# Designing a minibinder against archease

The target is the protein archease: MPYRLLDHTADLAIEVEAEDLEGLFVEAARAMFNEIVGDLGSVRPAEERKFELREDTLEDLLVSWLSELLFLFDVEKMLFSEFEVEIEDGTLRGRARGEKYDRERHELRTGIKSVTYHMLEIRRSEDRYKVTVVFDI

The starting binder: NFEEYAKALFERFREQMKYAVKIYGEKIEETDDEEEKIEIIEDLIDLIRRRGNDLLRRLAHKAAQ

Here is the predicted structure of the unmutated complex.
Amino acid sequence: MPYRLLDHTADLAIEVEAEDLEGLFVEAARAMFNEIVGDLGSVRPAEERKFELREDTLEDLLVSWLSELLFLFDVEKMLFSEFEVEIEDGTLRGRARGEKYDRERHELRTGIKSVTYHMLEIRRSEDRYKVTVVFDI
Amino acid sequence: NFEEYAKALFERFREQMKYAVKIYGEKIEETDDEEEKIEIIEDLIDLIRRRGNDLLRRLAHKAAQ
Repeated sequence: MPYRLLDHTADLAIEVEAEDLEGLFVEAARAMFNEIVGDLGSVRPAEERKFELREDTLEDLLVSWLSELLFLFDVEKMLFSEFEVEIEDGTLRGRARGEKYDRERHELRTGIKSVTYHMLEIRRSEDRYKVTVVFDI
Repeated sequence: NFEEYAKALFERFREQMKYAVKIYGEKIEETDDEEEKIEIIEDLIDLIRRRGNDLLRRLAHKAAQ
């Protein structure tokens, strides 16, 4: 009747900071894709996708932003390397530029399954914004 | 309110799944290899599961606020 716990889930945690909220959202997106592809410099900013997202909190907005980018990677195989974000009154307007995965030029590093709410809190200290984002991998 | 949030979130999920099915369907039609078709279908099923779990996670998070 003995049993043992098996490890069926792994997490990846990133911490980013920036001087403003738009920069924080950009840095979070850059970090997520740098973990996905390993060398973000290998991703040419050739194609653009646009985003318009609305949430009641900044944390929900960040989850929505990262999740939309991840969805496009999952479905279209888009890797993004350049990001622009504007945030006003709970609305994010974003642009991301990249290219489709090319097995001859890109080496995928980490399979990110989802963006979680674990430990998710945007904090401001000394005129800098910080956030930790935990992903399921 | 929660009901309005849930409706909007579900509508976005539905739109995403319609798009995913379209793209994966095109991939299936572009291949003649039955084993590759099965892999494409399995990938789509995995995507639907992950996005569905994300939907439930967001609803649970919102309900706890």

None of these binders has been made or tested; every structure and every effect on binding is a computed prediction.

## The helical face around target Phe71 and Asp74

Round 1 makes Q16N in the binder's first helix, where Gln16 hydrogen-bonds to target Glu68 and rests against Phe71. Predicted binding is essentially unchanged, so the starting design remains the parent, the best design so far and the one each round builds on. Asn16 keeps both interactions, which suggests that a shorter amide still reaches far enough.

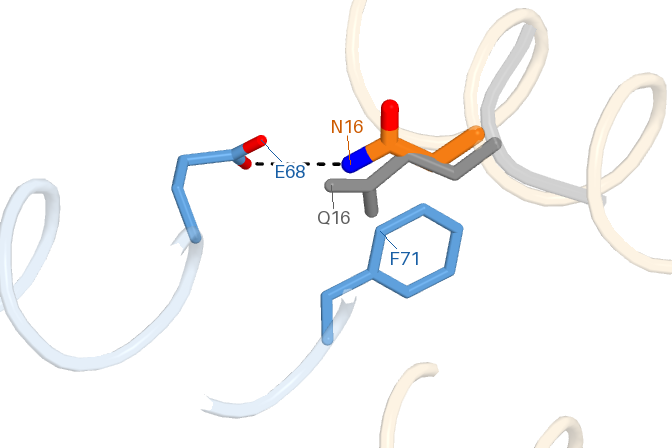
Q16N beside target Glu68 and Phe71, with the old side chain in gray, the new one in orange and target residues in blue. Throughout, dashed lines are the polar contacts of just the one model drawn; only those that persist from model to model count as bonds in the text.

Round 2 tries R50N in the second helix. Binder Arg50 forms a salt bridge with target Asp74 and lies along Lys113, hydrogen-bonding to its backbone. The substitution is predicted to be harmless, but is not kept. Asn50 retains only the packing on Lys113, while binder Leu47 picks up target Val75 and binder Asp54 bonds to target Ser114, gains that may offset the losses.

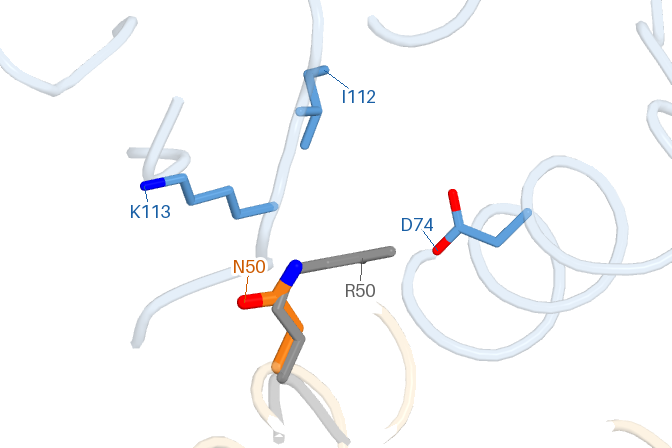
R50N with target Asp74, Ile112 and Lys113.

Round 3 combines Y5W+L47F+R51Q. Binder Tyr5 only grazes target Glu55, and Leu47 sits against target Asp74. Binder Arg51 pairs with that aspartate, lies on target Phe71 and bonds to the backbone of Ser67. Predicted binding is weaker. Trp5 stays peripheral and Phe47 spreads over Phe71, Asp74 and Val75, but Gln51 keeps just a glancing contact with Phe71. Losing the arginine's interactions is a plausible cause, though this round does not isolate it.

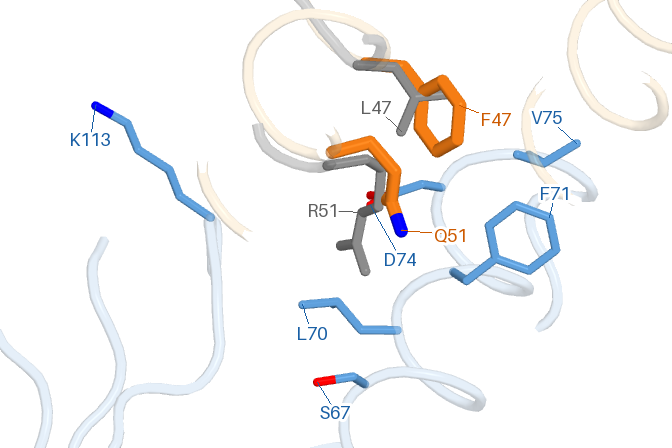
L47F+R51Q with target Ser67, Leu70, Phe71, Asp74, Val75 and Lys113.

## The periphery and the target's Lys113–Tyr117 segment

In round 4, F2Y alters a residue near the binder's amino terminus that has no lasting contact with the target. Predicted affinity is about the same, and the parent stands. Tyr2 also stays clear of archease, so its hydroxyl presumably has no partner there.

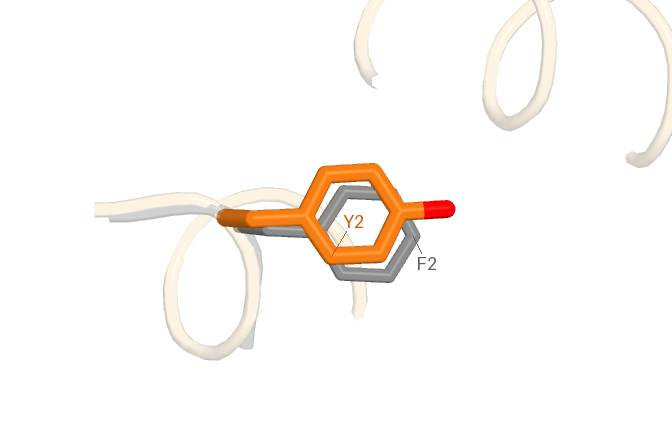
F2Y, with no target residue near enough to be drawn.

Round 5 makes R12W+R50S+D54T. Binder Arg12 pairs with target Glu68, Arg50 engages target Asp74 and Lys113, and Asp54 skims target Ser114. Together the substitutions reduce predicted binding. Trp12 packs against Glu68 and hydrogen-bonds to it, Ser50 still touches Lys113, and Thr54 makes only faint contacts. Giving up both salt bridges on an acidic surface may be the cost, but the individual effects cannot be separated.

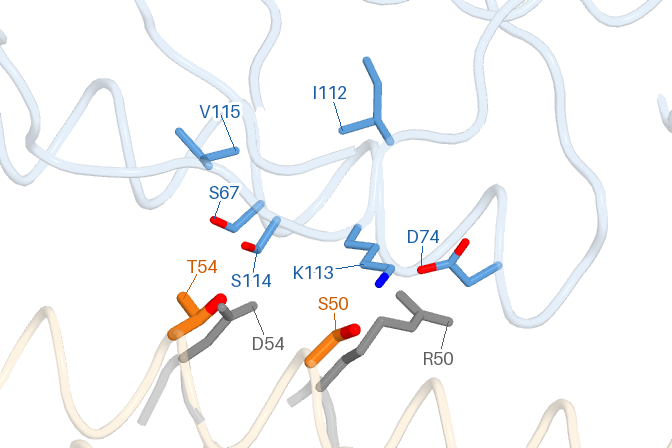
R50S+D54T with target Ser67, Asp74, Ile112, Lys113, Ser114 and Val115.

Round 6, H61W, enlarges a ring near the end of the binder's second helix that leans on target Tyr117. Predicted affinity is lower. Trp61 still meets Tyr117, but binder Arg57 loses its contact with that ring and its bond to the backbone of target Val115. The indole may be crowding its neighbor.

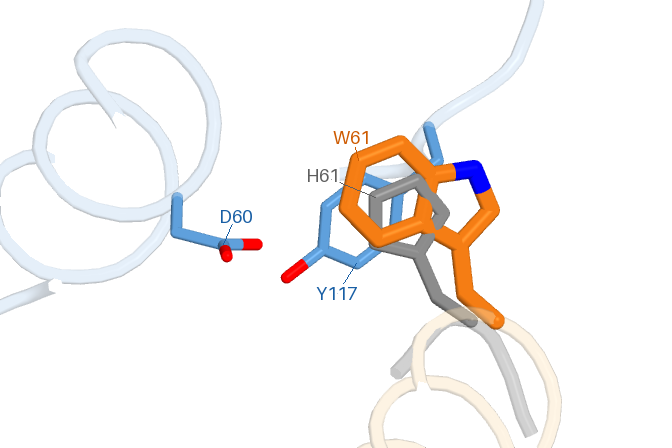
H61W with target Asp60 and Tyr117.

## The target's Leu70, Phe71 and Val75 patch

Round 7 introduces Y19H. From the binder's first helix, Tyr19 covers target Phe71, Val75 and Glu76 and hydrogen-bonds to the glutamate. This is predicted to be harmful. His19 keeps the hydrogen bond and the Phe71 contact but no longer packs against Val75 or Glu76, and binder Tyr24 lets go of the target's Asp74 backbone. The larger ring probably matters for the surface it covers.

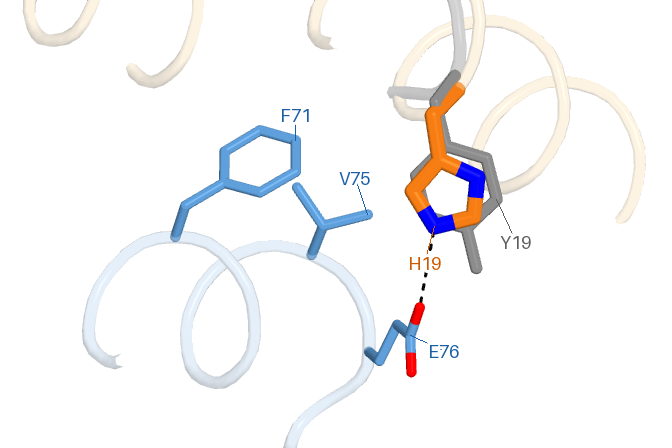
Y19H with target Phe71, Val75 and Glu76.

Round 8 makes R51W, replacing the binder arginine that contacts target Phe71, Asp74 and the Ser67 backbone. Predicted binding is improved, and this design becomes the parent. Trp51 lies across target Ser67, Leu70 and Phe71 and hydrogen-bonds to Asp74. An indole offers a broad nonpolar face together with an NH donor, so it likely buries more of the patch while still giving the aspartate a partner.

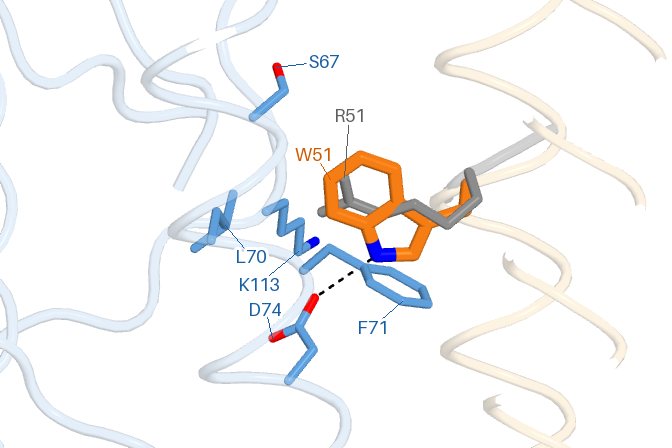
R51W with target Ser67, Leu70, Phe71, Asp74 and Lys113.

One helical turn away, round 9 tries L47Q. In the new parent, binder Leu47 nestles against target Asp74 and Val75. Predicted binding is much weaker. Gln47 loses Val75, binder Arg50 loses its salt bridge to Asp74, and Trp51 shifts from target Ser67 and Leu70 toward Val75. A polar amide seems a poor match for the valine, and the leucine may also help position its neighbors.

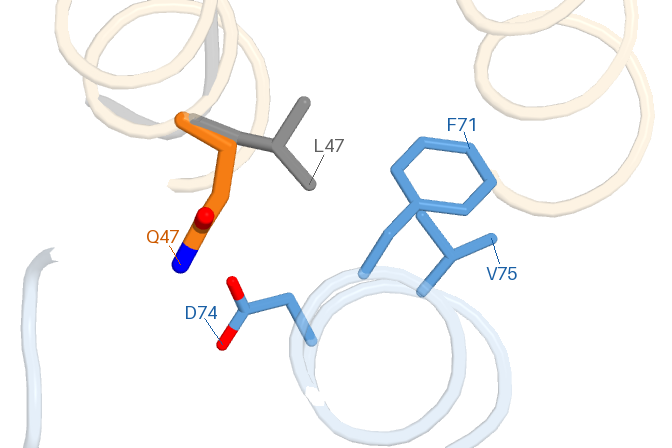
L47Q with target Phe71, Asp74 and Val75.

## The central patch and its polar flanks

Round 10 combines A20M+Y24K+R58E. Binder Ala20 lightly brushes target Phe71 and Val75, and Tyr24 hydrogen-bonds to target Lys77. Binder Arg58 bonds to target Ser64 and Ser67 and rests on Tyr117. The set lowers predicted affinity. Met20 gains packing on Phe71, but Lys24 now sits near Lys77 and Glu58 near target Glu55. Trading hydrogen bonds for like-charge neighbors is the likely problem, though no single substitution can be blamed.

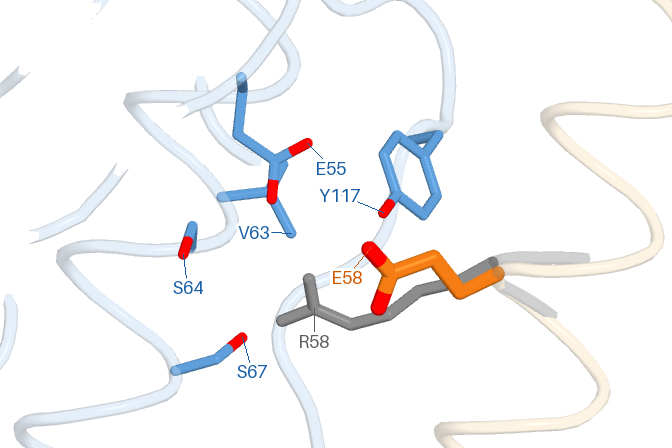
R58E with target Glu55, Val63, Ser64, Ser67 and Tyr117.

In round 11, D43E lengthens a side chain in the binder's second helix that has no stable target contact in this parent. Predicted binding is reduced. Glu43 reaches target Lys77 and forms a salt bridge, but binder Trp51 loses its packing on target Ser67 and Leu70 and its bond to Asp74. The new ion pair apparently cannot pay for the disturbed tryptophan.

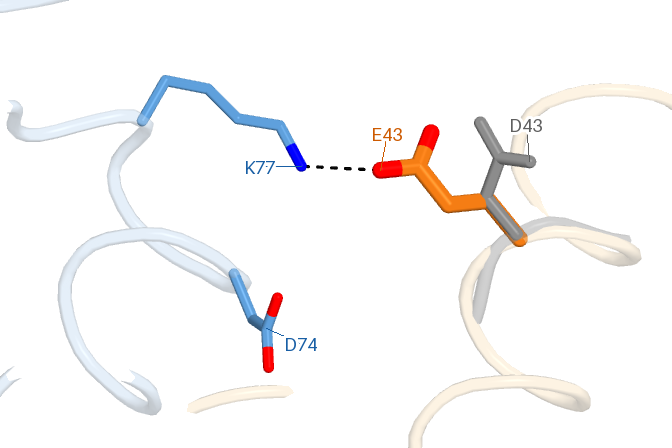
D43E with target Asp74 and Lys77.

Round 12 makes W51H, exchanging the binder indole that spans target Ser67, Leu70 and Phe71 and bonds to Asp74. Predicted binding is weaker. His51 preserves the hydrogen bond and the Phe71 contact but does not cover Ser67 or Leu70. Arginine also engages Asp74 and Phe71, so tryptophan's advantage over both probably lies in its wider packing.

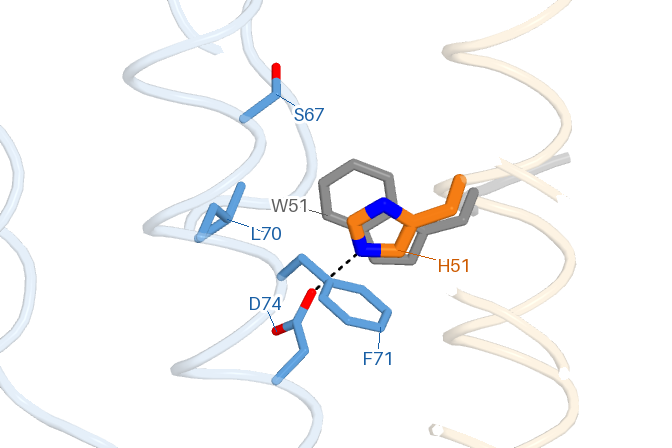
W51H with target Ser67, Leu70, Phe71 and Asp74.

Round 13 repeats Q16N, now on the Trp51 parent, where binder Gln16 still bonds to target Glu68 and touches Phe71. Predicted binding is again unchanged, and the glutamine stays. This time Asn16 loses the hydrogen bond but keeps Phe71, which binder Met17 now also touches. The bond to Glu68 looks dispensable.

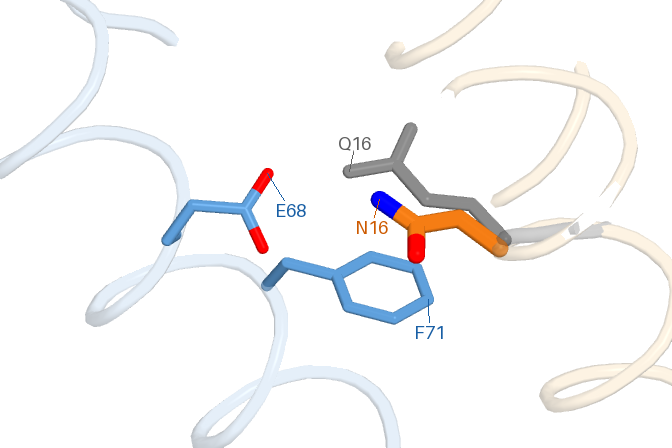
Q16N with target Glu68 and Phe71.

Round 14 tries R58K at the binder arginine that bonds to target Ser64 and Ser67 and lies against Tyr117. Predicted affinity is far lower. Lys58 keeps the charge and the Tyr117 contact but bonds to neither serine, and binder Trp51 loses its hold on target Ser67, Leu70 and Asp74. Positive charge alone seems insufficient: the branched guanidinium can bridge the serines, and may thereby steady the neighboring patch.

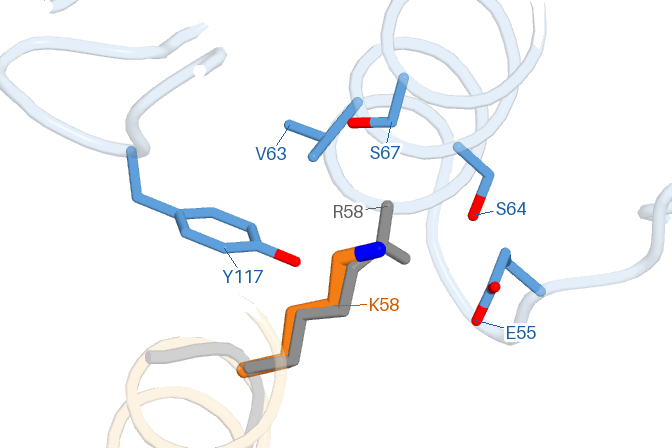
R58K with target Glu55, Val63, Ser64, Ser67 and Tyr117.

## The edges near target Glu55 and Lys77

Round 15 makes R12N, removing a binder arginine that in this parent forms salt bridges with target Glu55 and Glu68. The substitution is predicted to be harmless, though it is not carried forward. Asn12 scarcely reaches Glu68, and binder Gln16 loses its bond to that residue. These polar pairings may bring little net benefit, as is common where water competes for them.

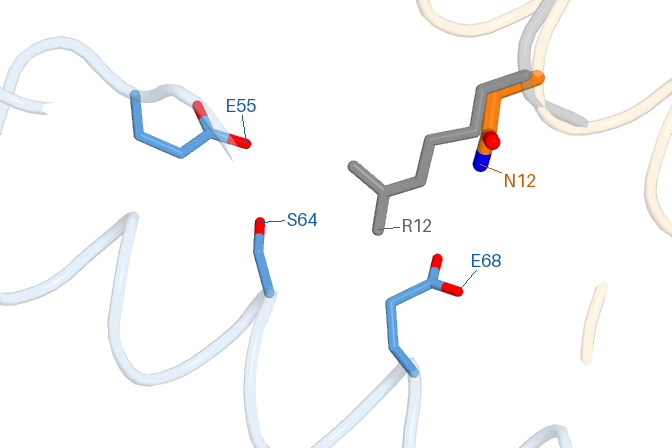
R12N with target Glu55, Ser64 and Glu68.

Round 16 combines L9K+K27Y+L47I. Binder Leu9 has no persistent target contact, Lys27 sits near the like charge of target Lys77, and Leu47 touches target Asp74 and Val75. Predicted binding is stronger, and all three substitutions join Trp51 in the new parent. Lys9 pairs with target Glu55, Tyr27 hydrogen-bonds to the Val75 backbone, and Ile47 keeps the leucine's contacts. Binder Ala20 and Tyr24 also close onto Val75, and Tyr19 packs against target Phe71. Better charge matching and snugger packing could both contribute, but their shares are unknown.

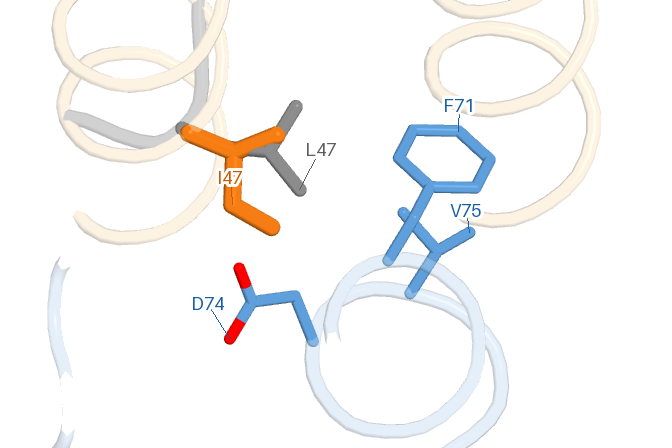
L47I with target Phe71, Asp74 and Val75.

In round 17, Y24F removes the hydroxyl from binder Tyr24, which now packs against target Val75 and bonds to Lys77 and the Asp74 backbone. Predicted affinity is about the same, so the parent is retained. Phe24 keeps only the Val75 contact, and a salt bridge that this parent makes between binder Asp43 and target Lys77 also disappears. The ring's packing appears to be enough here.

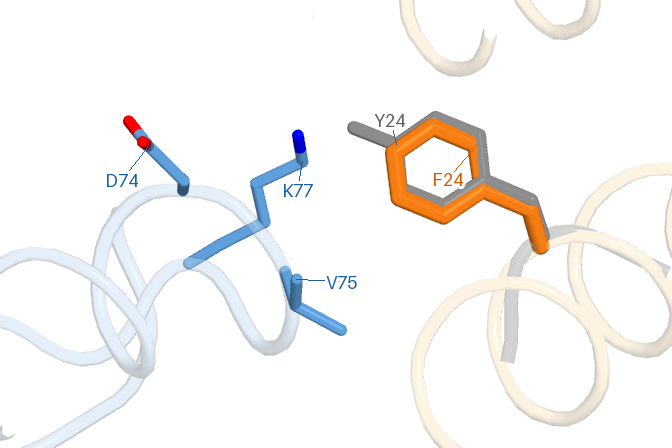
Y24F with target Asp74, Val75 and Lys77.

Round 18 makes Q16L+Y27R+R57A. Binder Gln16 rests on target Phe71, and Tyr27 bonds to the target's Val75 backbone. Binder Arg57 bonds to target Ser114, lies against Tyr117 and pairs with Asp136. Predicted binding is essentially unchanged, and the set is not adopted. Leu16 keeps Phe71, Arg27 keeps the backbone bond and lies against target Lys77 despite their like charges, and Ala57 merely grazes Tyr117. Either Arg57 contributes less than its contacts suggest, or the other substitutions compensate.

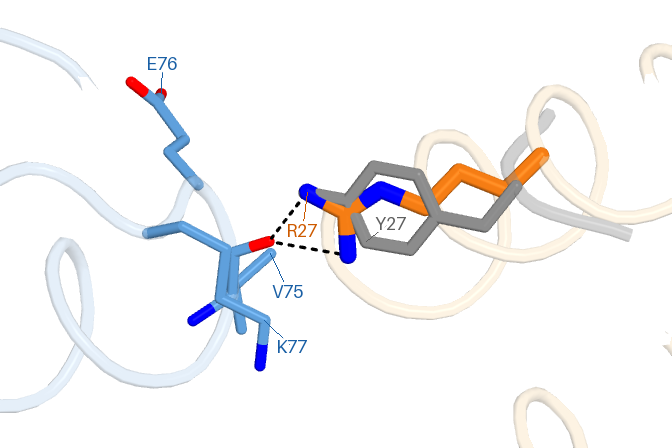
Y27R with target Val75, Glu76 and Lys77.

## The whole interface

The best design is the parent from round 16, carrying L9K+K27Y+L47I+R51W. Its predicted binding is much stronger than that of the starting design, and its interface is modelled with confidence.

Its sequence: NFEEYAKAKFERFREQMKYAVKIYGEYIEETDDEEEKIEIIEDLIDIIRRWGNDLLRRLAHKAAQ

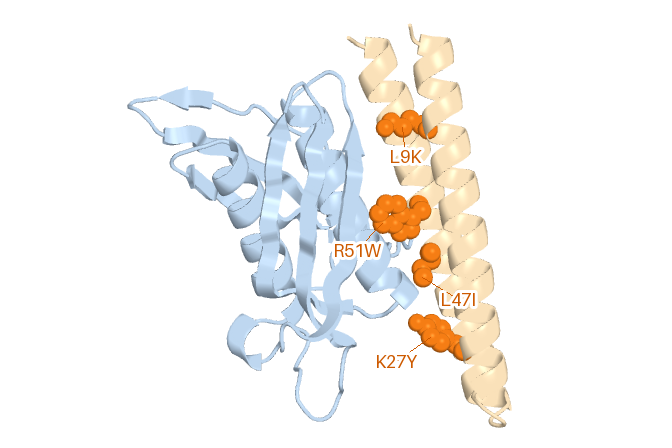
The final complex, with archease in pale blue, the binder in pale orange and the side chains that differ from the start as orange spheres.

The predictions favor a binder that covers the target's Leu70, Phe71 and Val75 with nonpolar surface while giving Asp74 a hydrogen-bond partner. At binder position 51, tryptophan does this better than arginine or histidine. Position 47 suits a branched aliphatic residue, leucine or isoleucine, and position 19 prefers tyrosine to the smaller histidine. Farther along the binder's second helix, the predictions strongly favor arginine over lysine at 58, where it bridges target Ser64 and Ser67, and prefer histidine to tryptophan at 61, beside target Tyr117.

Binder positions 2, 12, 16, 24 and 50 each tolerate the single substitution tried there, even where it removes a hydrogen bond or salt bridge. Lysine at 9 and tyrosine at 27 fit the target's Glu55 and Val75 backbone, though they are supported only as part of a set.

The predictions argue against a polar amide at binder position 47 and, less certainly, against introducing like charges at 24 and 58. They also caution against seemingly conservative substitutions that pull binder Trp51 off target Ser67 and Leu70: whenever that packing is lost, predicted binding is weaker, even when a new salt bridge forms elsewhere.